Designing a nanobody against a Bacillus Rpn family protein

The target was a Bacillus protein annotated as an Rpn family recombination-promoting nuclease and putative transposase, and the sequence used may be just one domain of it. The binder was a nanobody of 118 residues. All structures and effects on binding described here were computed, and none was measured.

Target sequence: MEAIAVNQDSMLQKAMDKWEHMSQDASFRQAYEAREKILMDEAAGIAHALNKGKEEGIQEGIQKGLEKGVQQGKCQMILGMHRLQVPMKTIAKASELTIEEVKKIIEQA

Starting nanobody: QVQLQESGGGLVQAGGSLRLSCAASGYTSGINAYGWYRQAPGKEREFVAAIVGGGPPLYADSVKGRFTISRDNAKNTVYLQMNSLKPEDTAVYYCAAFRLSDLSNLYWGQGTQVTVSS

Predicted structure:
């Protein structure tokens, strides 16, 4: 009688443990999969932000380098015109600057 | 070192034309600025025309529309085409050249005489 009752309780307990384990497995899997999706989405977002920031930084660096190069080239041409004794009015007209702006460039050289 | 030699000067009647040449020889790599100048007897040297880097040709007001500066990079030569010449254009014409990268080294030619008879 105790052996039979123990077997029934044992079988019920195994069934309950199996269902609890399957529930925990499914709940754990859903939580794991949700966490993995969050981590993948965060990694993709970080990679995208890093690539965008890199692209924007490169583009800004190129633009600033071009602007500085154009300004240096313009100043060098003005100094060259002055070296050739081109009249100040002619330098100002050719460079699209005022005579005072041209004088400043020459004085700062 | 760079040597500049002007040529093409001479005697011409008013209304006539001349073409001056300025040939550069020696270490000419990188020369990219050229000028023409003139000096009449008893006067200061004056600017006539220039090409500086990739910029447009530049002229003194007194020659604009009559003179044309040009260059031939393959020949290391700069030219001054002078049309509608006047007695006031009589002078020794000088070529100058240099590198924009080295403003301290300006080279001059020996000059060529242009005489415009009335």

Numbering runs sequentially along each chain and follows no antibody scheme. The site comprised a helical stretch of the target from K74 to L84, a loop formed by Q85, V86 and P87, and a second helical stretch bearing T90, K93, A94 and S95.

In the starting model, the nanobody's CDR3 lay against the first stretch, while its CDR2 touched the target's M81, V86 and T90. In the framework, Y37 hydrogen-bonded to the backbone of target L84, F47 rested on target V86 and P87, and K64 sat near the like charge of target K93. Each mutant was made from the best design so far, the incumbent, and compared with it. Replacements always refer to nanobody residues.

The first mutant carried L103->M in CDR3, where the leucine had rested on the target's L79 and made a backbone hydrogen bond to R83. It was predicted to boost binding and became the incumbent. Methionine kept both interactions and also reached the target's Q76 and G80, although nanobody L100 lost touch with target M77. A longer, unbranched side chain could probably lie further along the helix, where glycine leaves the surface open.

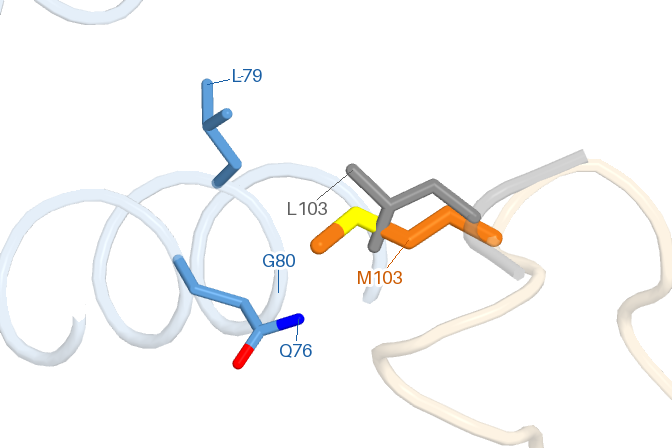
L103->M beside Q76, L79 and G80, with the old side chain gray, the new one orange and target residues blue, as in all the close-ups. Dashes in these pictures mark polar contacts in a single prediction; a bond that most other predictions lack is treated as absent in the text.

Next came L100->I, also in CDR3, at a leucine that lay against the target's Q76 and bonded to it through the backbone. The prediction was for diminished binding. Isoleucine still touched Q76, but the hydrogen bond disappeared, as did the contact between nanobody M103 and Q76. Isoleucine branches closer to the backbone than leucine does, which may have disturbed the loop's fit.

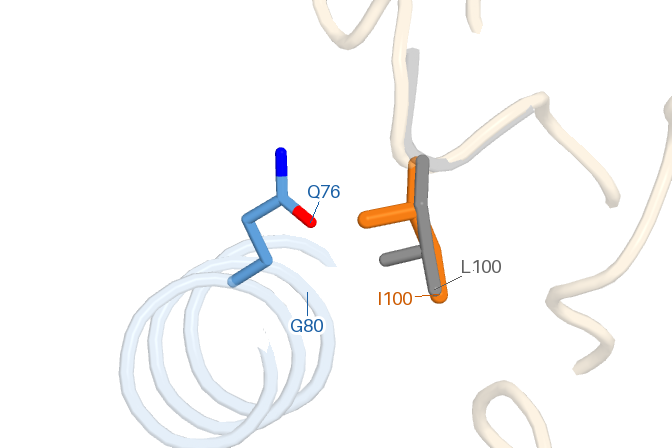
L100->I with target Q76 and G80.

L58->S in CDR2 was then paired with L100->D. L58 had covered the target's M81, V86 and T90, and L100 still met Q76. This mutant was predicted to diminish binding greatly, and it could not be placed reliably on the target. Exchanging two leucines for small polar residues presumably removed nonpolar packing on both sides of the site, though neither replacement can be blamed alone.

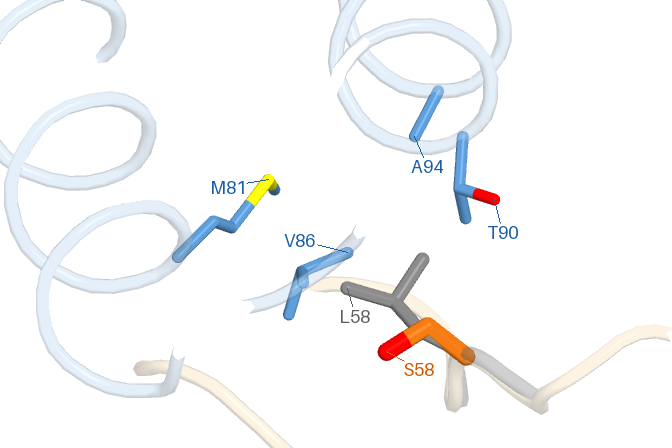
L58->S, laid onto the earlier design's pose, with target M81, V86, T90 and A94.

F98->L altered a CDR3 residue whose ring had pressed against the target's G80, R83 and L84. The replacement was predicted to boost binding and was carried forward. Leucine retained R83 and L84 but no longer reached G80, and nanobody V52 lost contact with G80 too. The contacts alone did not explain the gain, but a smaller aliphatic side chain may have fitted more comfortably than a rigid ring.

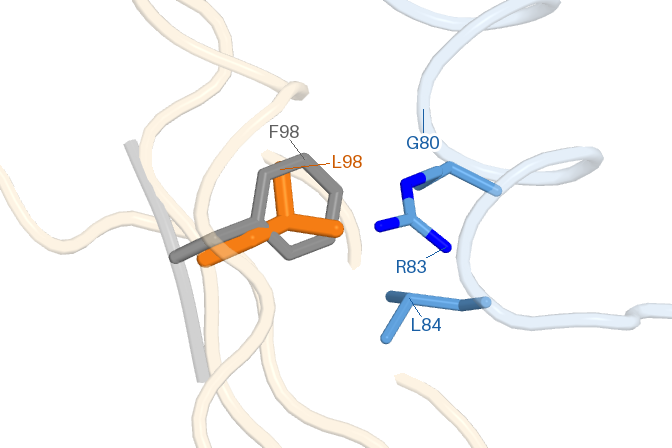
F98->L with target G80, R83 and L84.

Further along CDR3, L106->S replaced a leucine that leaned on the target's R83. Binding was predicted to diminish. Serine made no lasting contact, and nanobody M103 lost Q76, G80 and its hydrogen bond to R83. New backbone hydrogen bonds to R83 from nanobody D102 and N105 did not make up for this. The leucine had probably steadied the loop by covering the nonpolar stem of the arginine.

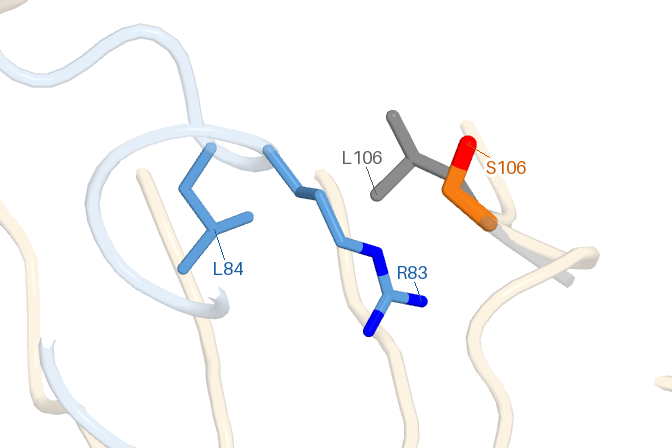
L106->S with target R83 and L84.

The next mutant combined A33->M in CDR1 with G55->W in CDR2. The alanine had only grazed the target's L84, and the glycine its M77. Together the replacements were predicted to boost binding, and both entered the incumbent. M33 lay on the target's M77, G80 and M81, while W55 spread across K74, M77, M81, A94 and S95, bridging the two helical stretches. Elsewhere, nanobody L98 regained G80, S104 formed a backbone hydrogen bond to R83, and Y37 shifted its packing from L84 to Q85. The larger side chains probably buried a methionine-rich surface that had been poorly covered, but their separate shares could not be told apart.

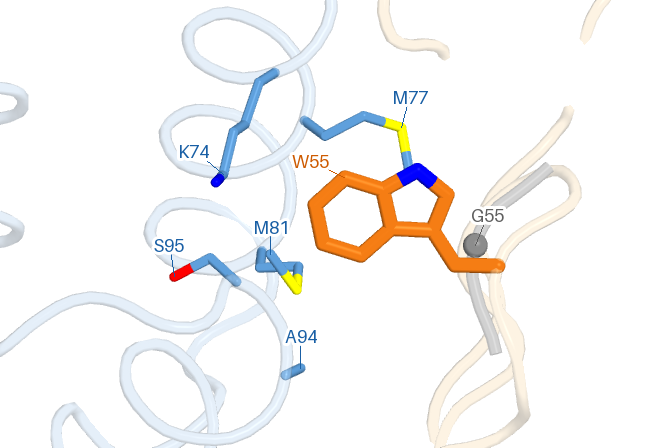
G55->W with target K74, M77, M81, A94 and S95.

N105->K put a positive charge at a CDR3 position that had scarcely touched the target's R83. Predicted binding was essentially unchanged, and the incumbent stayed. Lysine remained just as marginal, perhaps too far from the arginine for repulsion to matter.

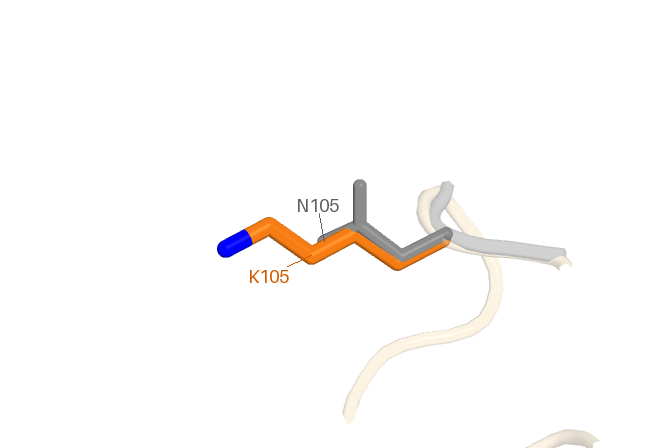
N105->K, with no target residue close enough to be drawn.

In CDR1, Y34->I replaced a tyrosine at the fringe of the target's L84. The mutant was predicted to bind about as well as the incumbent and was not kept. Isoleucine likewise only brushed L84. Nearby contacts were traded, with nanobody Y37 and L100 gaining some while M33, L98 and L106 lost some, apparently to little net effect.

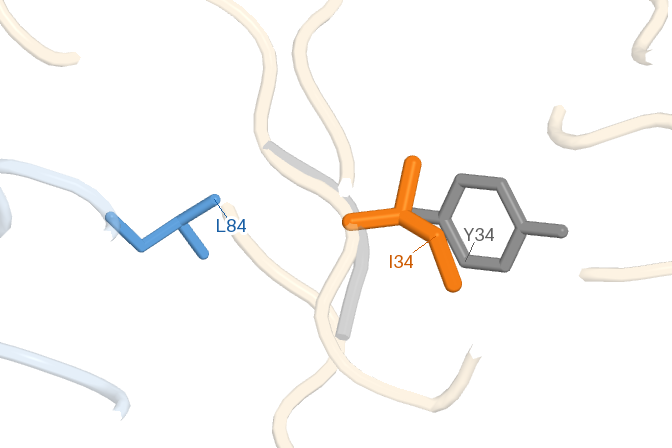
Y34->I with target L84.

Y59->G removed a CDR2 side chain that had made only glancing contact with the target's T90. Predicted binding held level, so the incumbent remained. Glycine had no persistent contact, suggesting that the tyrosine had contributed little to the interface.

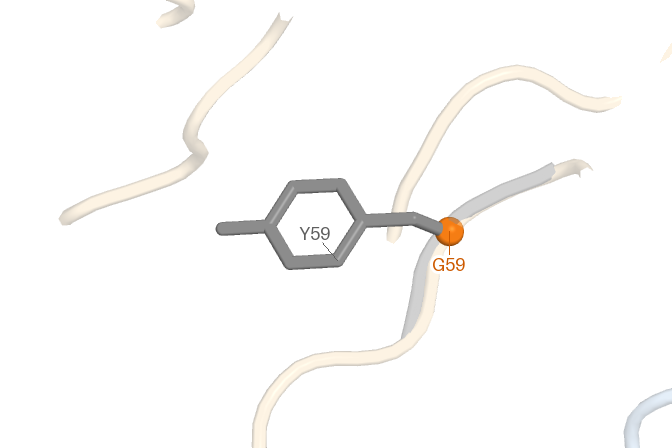
Y59->G, with no target residue near enough to be shown.

L98->A shortened the CDR3 leucine that now rested on the target's G80 and R83. It was predicted to diminish binding sharply. Alanine made no steady contact, nanobody M33 slid from the target's M77 and M81 toward L84, and Y37 lost Q85. Taken with the earlier phenylanine-to-leucine result, this suggested a space that needed filling and was best filled by a medium-sized side chain.

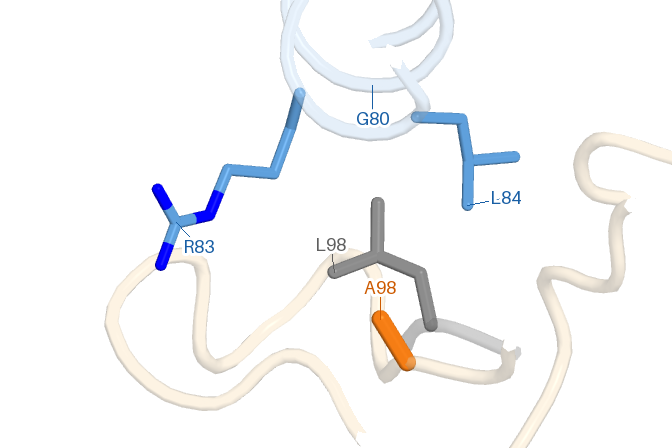
L98->A with target G80, R83 and L84.

L100->Y put an aromatic ring in place of the leucine lying against the target's Q76. The mutant was predicted to diminish binding. Despite its size, tyrosine hardly reached Q76, while nanobody M33 lost M81 and Y37 lost Q85. As with isoleucine, the likely problem was a shape that suited this part of the helix less well than leucine's.

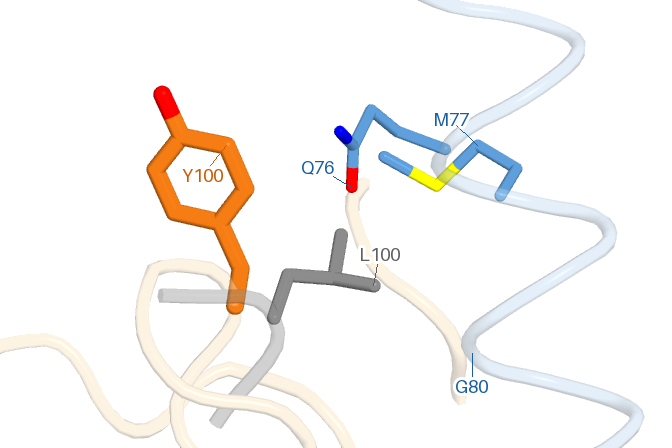
L100->Y with target Q76, M77 and G80.

M33->A was then combined with S104->L in CDR3. The methionine had covered the target's M77, G80 and M81, and the serine had made a backbone hydrogen bond to R83. Diminished binding was predicted. Leucine preserved that bond, but alanine merely skimmed L84, and nanobody Y37, L98 and L106 each lost some packing. The missing methionine was the more visible cause, although a cost from the leucine could not be excluded.

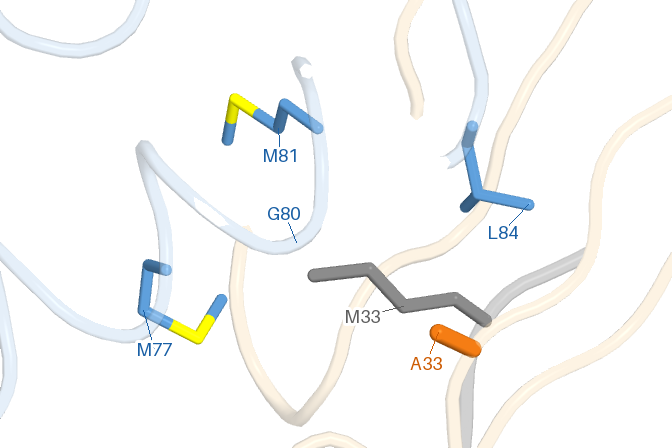
M33->A with target M77, G80, M81 and L84.

Another mutant joined G53->E in CDR2 to L106->F. The glycine had been at the edge of the target's M77, and the leucine had lain on R83 and L84. The pair was predicted to diminish binding severely. Both positions kept their former contacts, and nanobody Y37 even regained L84, so the contacts offered no explanation. The CDR2 turn may have needed glycine's flexibility, or the ring may have been too bulky.

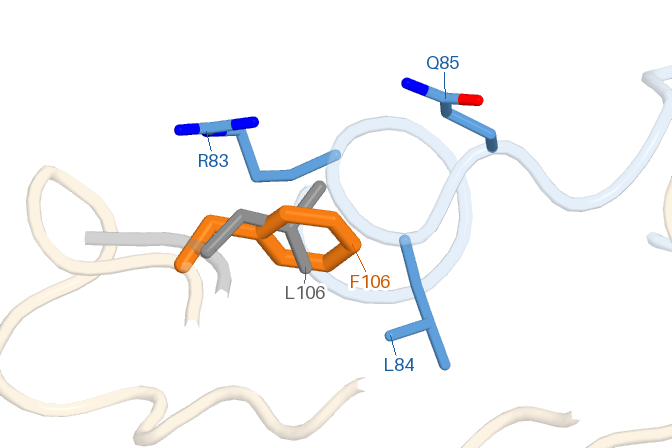
L106->F with target R83, L84 and Q85.

G53->S was tried alongside L98->Y, changing the same glycine near target M77 and the leucine on target G80 and R83. The predicted result was greatly diminished binding. Serine stayed peripheral and tyrosine added L84, but nanobody V52 lost M77, L58 lost T90 and M103 lost Q76. The ring may have wedged the partners apart, and a side chain at position 53 may have distorted CDR2.

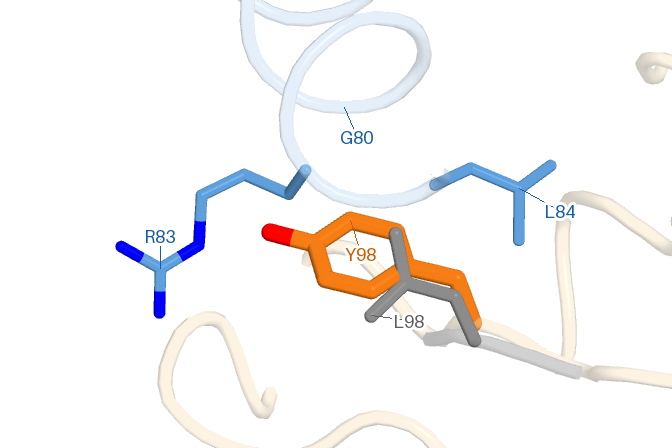
L98->Y with target G80, R83 and L84.

A50->D in CDR2 came with S104->K. The alanine had lightly touched the target's L84 and V86, and the serine's backbone had bonded to R83. This mutant was predicted to diminish binding drastically, and no dependable bound arrangement emerged. Aspartate would have brought a charge up against nonpolar residues, and lysine would have put a positive charge near an arginine. Either or both could have been responsible.

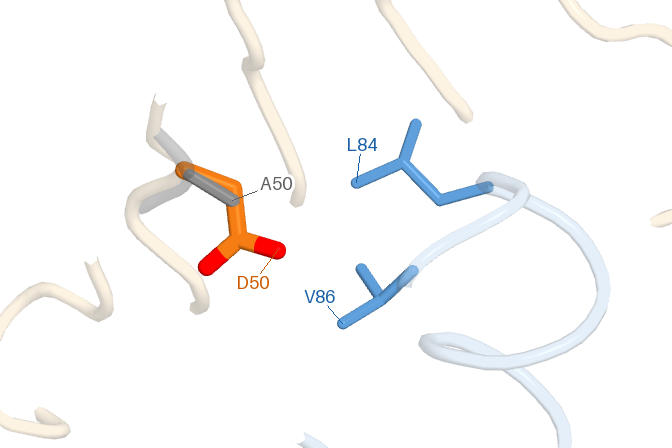
A50->D, laid onto the earlier design's pose, with target L84 and V86.

M33->A was next paired with W55->I. Both old residues had covered the target's M77 and M81, with the methionine also on G80 and the tryptophan on K74, A94 and S95. Binding was predicted to diminish steeply. Alanine only grazed L84, and isoleucine held M77 and M81 without reaching the rest. Nanobody L100 gained M77, but Y37, V52 and L58 lost packing. The fall exceeded that of the earlier M33->A mutant, hinting that tryptophan's breadth mattered, although that mutant also differed at position 104.

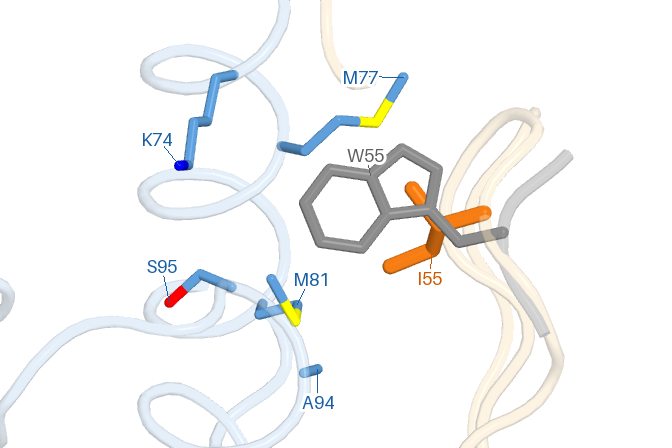
W55->I with target K74, M77, M81, A94 and S95.

A50->R and W55->Q changed the alanine beside target L84 and V86 and the tryptophan spanning the two helical stretches. Together they were predicted to diminish binding greatly. The model gave no trustworthy placement for the complex. A bulky charge in a tight nonpolar spot and the loss of a broad aromatic surface were both plausible causes.

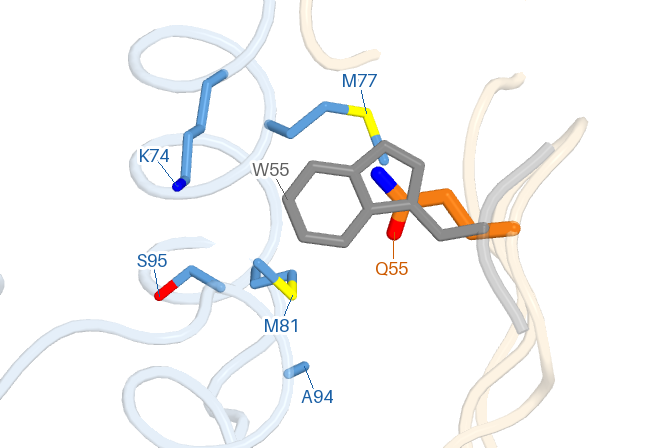
W55->Q, laid onto the earlier design's pose, with target K74, M77, M81, A94 and S95.

At the base of CDR3, A97->P replaced an alanine in slight contact with the target's L84. It was predicted to diminish binding. Proline made no consistent contact, and the surrounding packing was reshuffled: nanobody M33 moved from M81 to L84, Y37 moved from Q85 to L84, L106 gained Q85 and L100 lost Q76. Proline restricts the backbone and lacks an amide hydrogen, so it probably altered how the loop was presented.

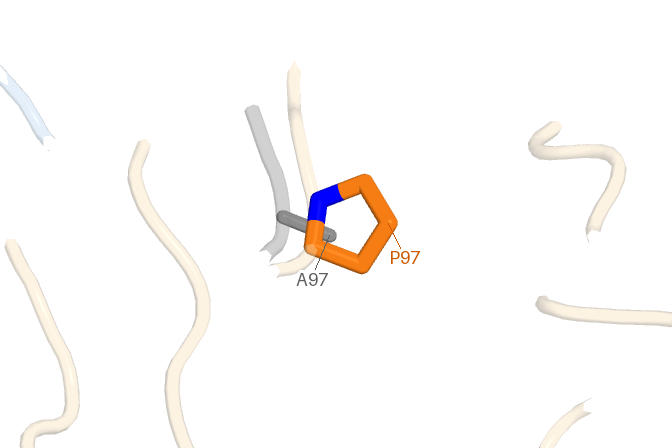
A97->P, with no target residue close enough to be drawn.

L98->Y was also combined with N105->E, at the leucine on target G80 and R83 and the asparagine on the margin of R83. This mutant was predicted to diminish binding. Tyrosine kept the leucine's contacts, while glutamate formed no salt bridge or other stable contact. Nanobody K64 moved away from the like charge of K93 and L106 gained Q85, but M103 lost Q76 and G80. Crowding by the ring would fit the other results at position 98, though the glutamate's part was not isolated.

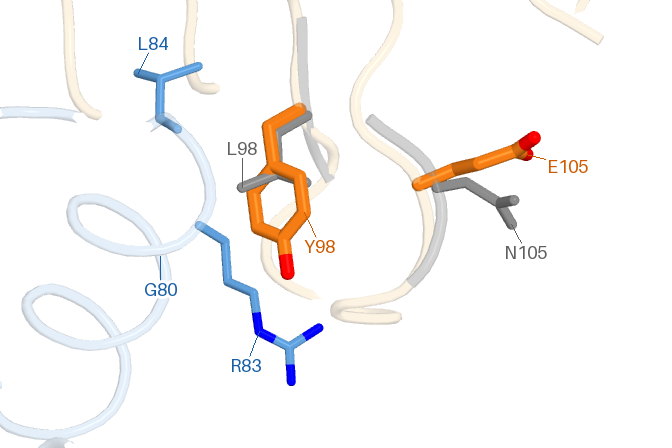
L98->Y and N105->E with target G80, R83 and L84.

The best design overall carried A33->M, G55->W, F98->L and L103->M. It was predicted to bind far better than the starting nanobody, and its modelled interface was of moderate confidence.

Final nanobody: QVQLQESGGGLVQAGGSLRLSCAASGYTSGINMYGWYRQAPGKEREFVAAIVGGWPPLYADSVKGRFTISRDNAKNTVYLQMNSLKPEDTAVYYCAALRLSDMSNLYWGQGTQVTVSS

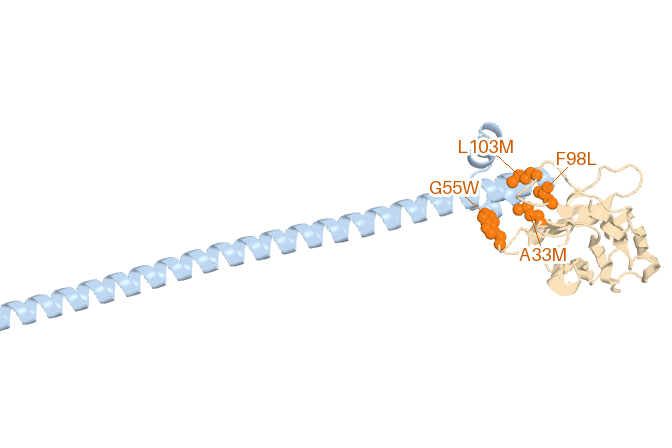
The final complex, with the target pale blue, the nanobody pale orange and the side chains that differ from the start shown as orange spheres.

For this target, the predictions favored nonpolar side chains matched in size and shape to the helical surface. Methionine at nanobody position 33 and tryptophan at 55 were favored as a pair over the target's M77 and M81, with the tryptophan extending to A94 and S95. In CDR3, the preferred residues were leucine at 98 against target G80 and R83, leucine at 100 against Q76, flexible methionine at 103 along Q76, L79 and G80, and leucine at 106 over R83 and L84. Backbone hydrogen bonds from positions 103 and 104 to R83 accompanied this packing. Nanobody Y37, F47, V52 and L58 completed the interface, though none was varied alone, while positions 34, 59 and 105 tolerated the single replacements tried.

The predictions argued against small residues at 98 and 106, a ring at 98, tyrosine or isoleucine at 100, and proline at 97. Less certainly, because the evidence came from paired replacements, they also disfavored a charge at 50, a side chain at 53, and smaller or polar residues at 33, 55 and 58.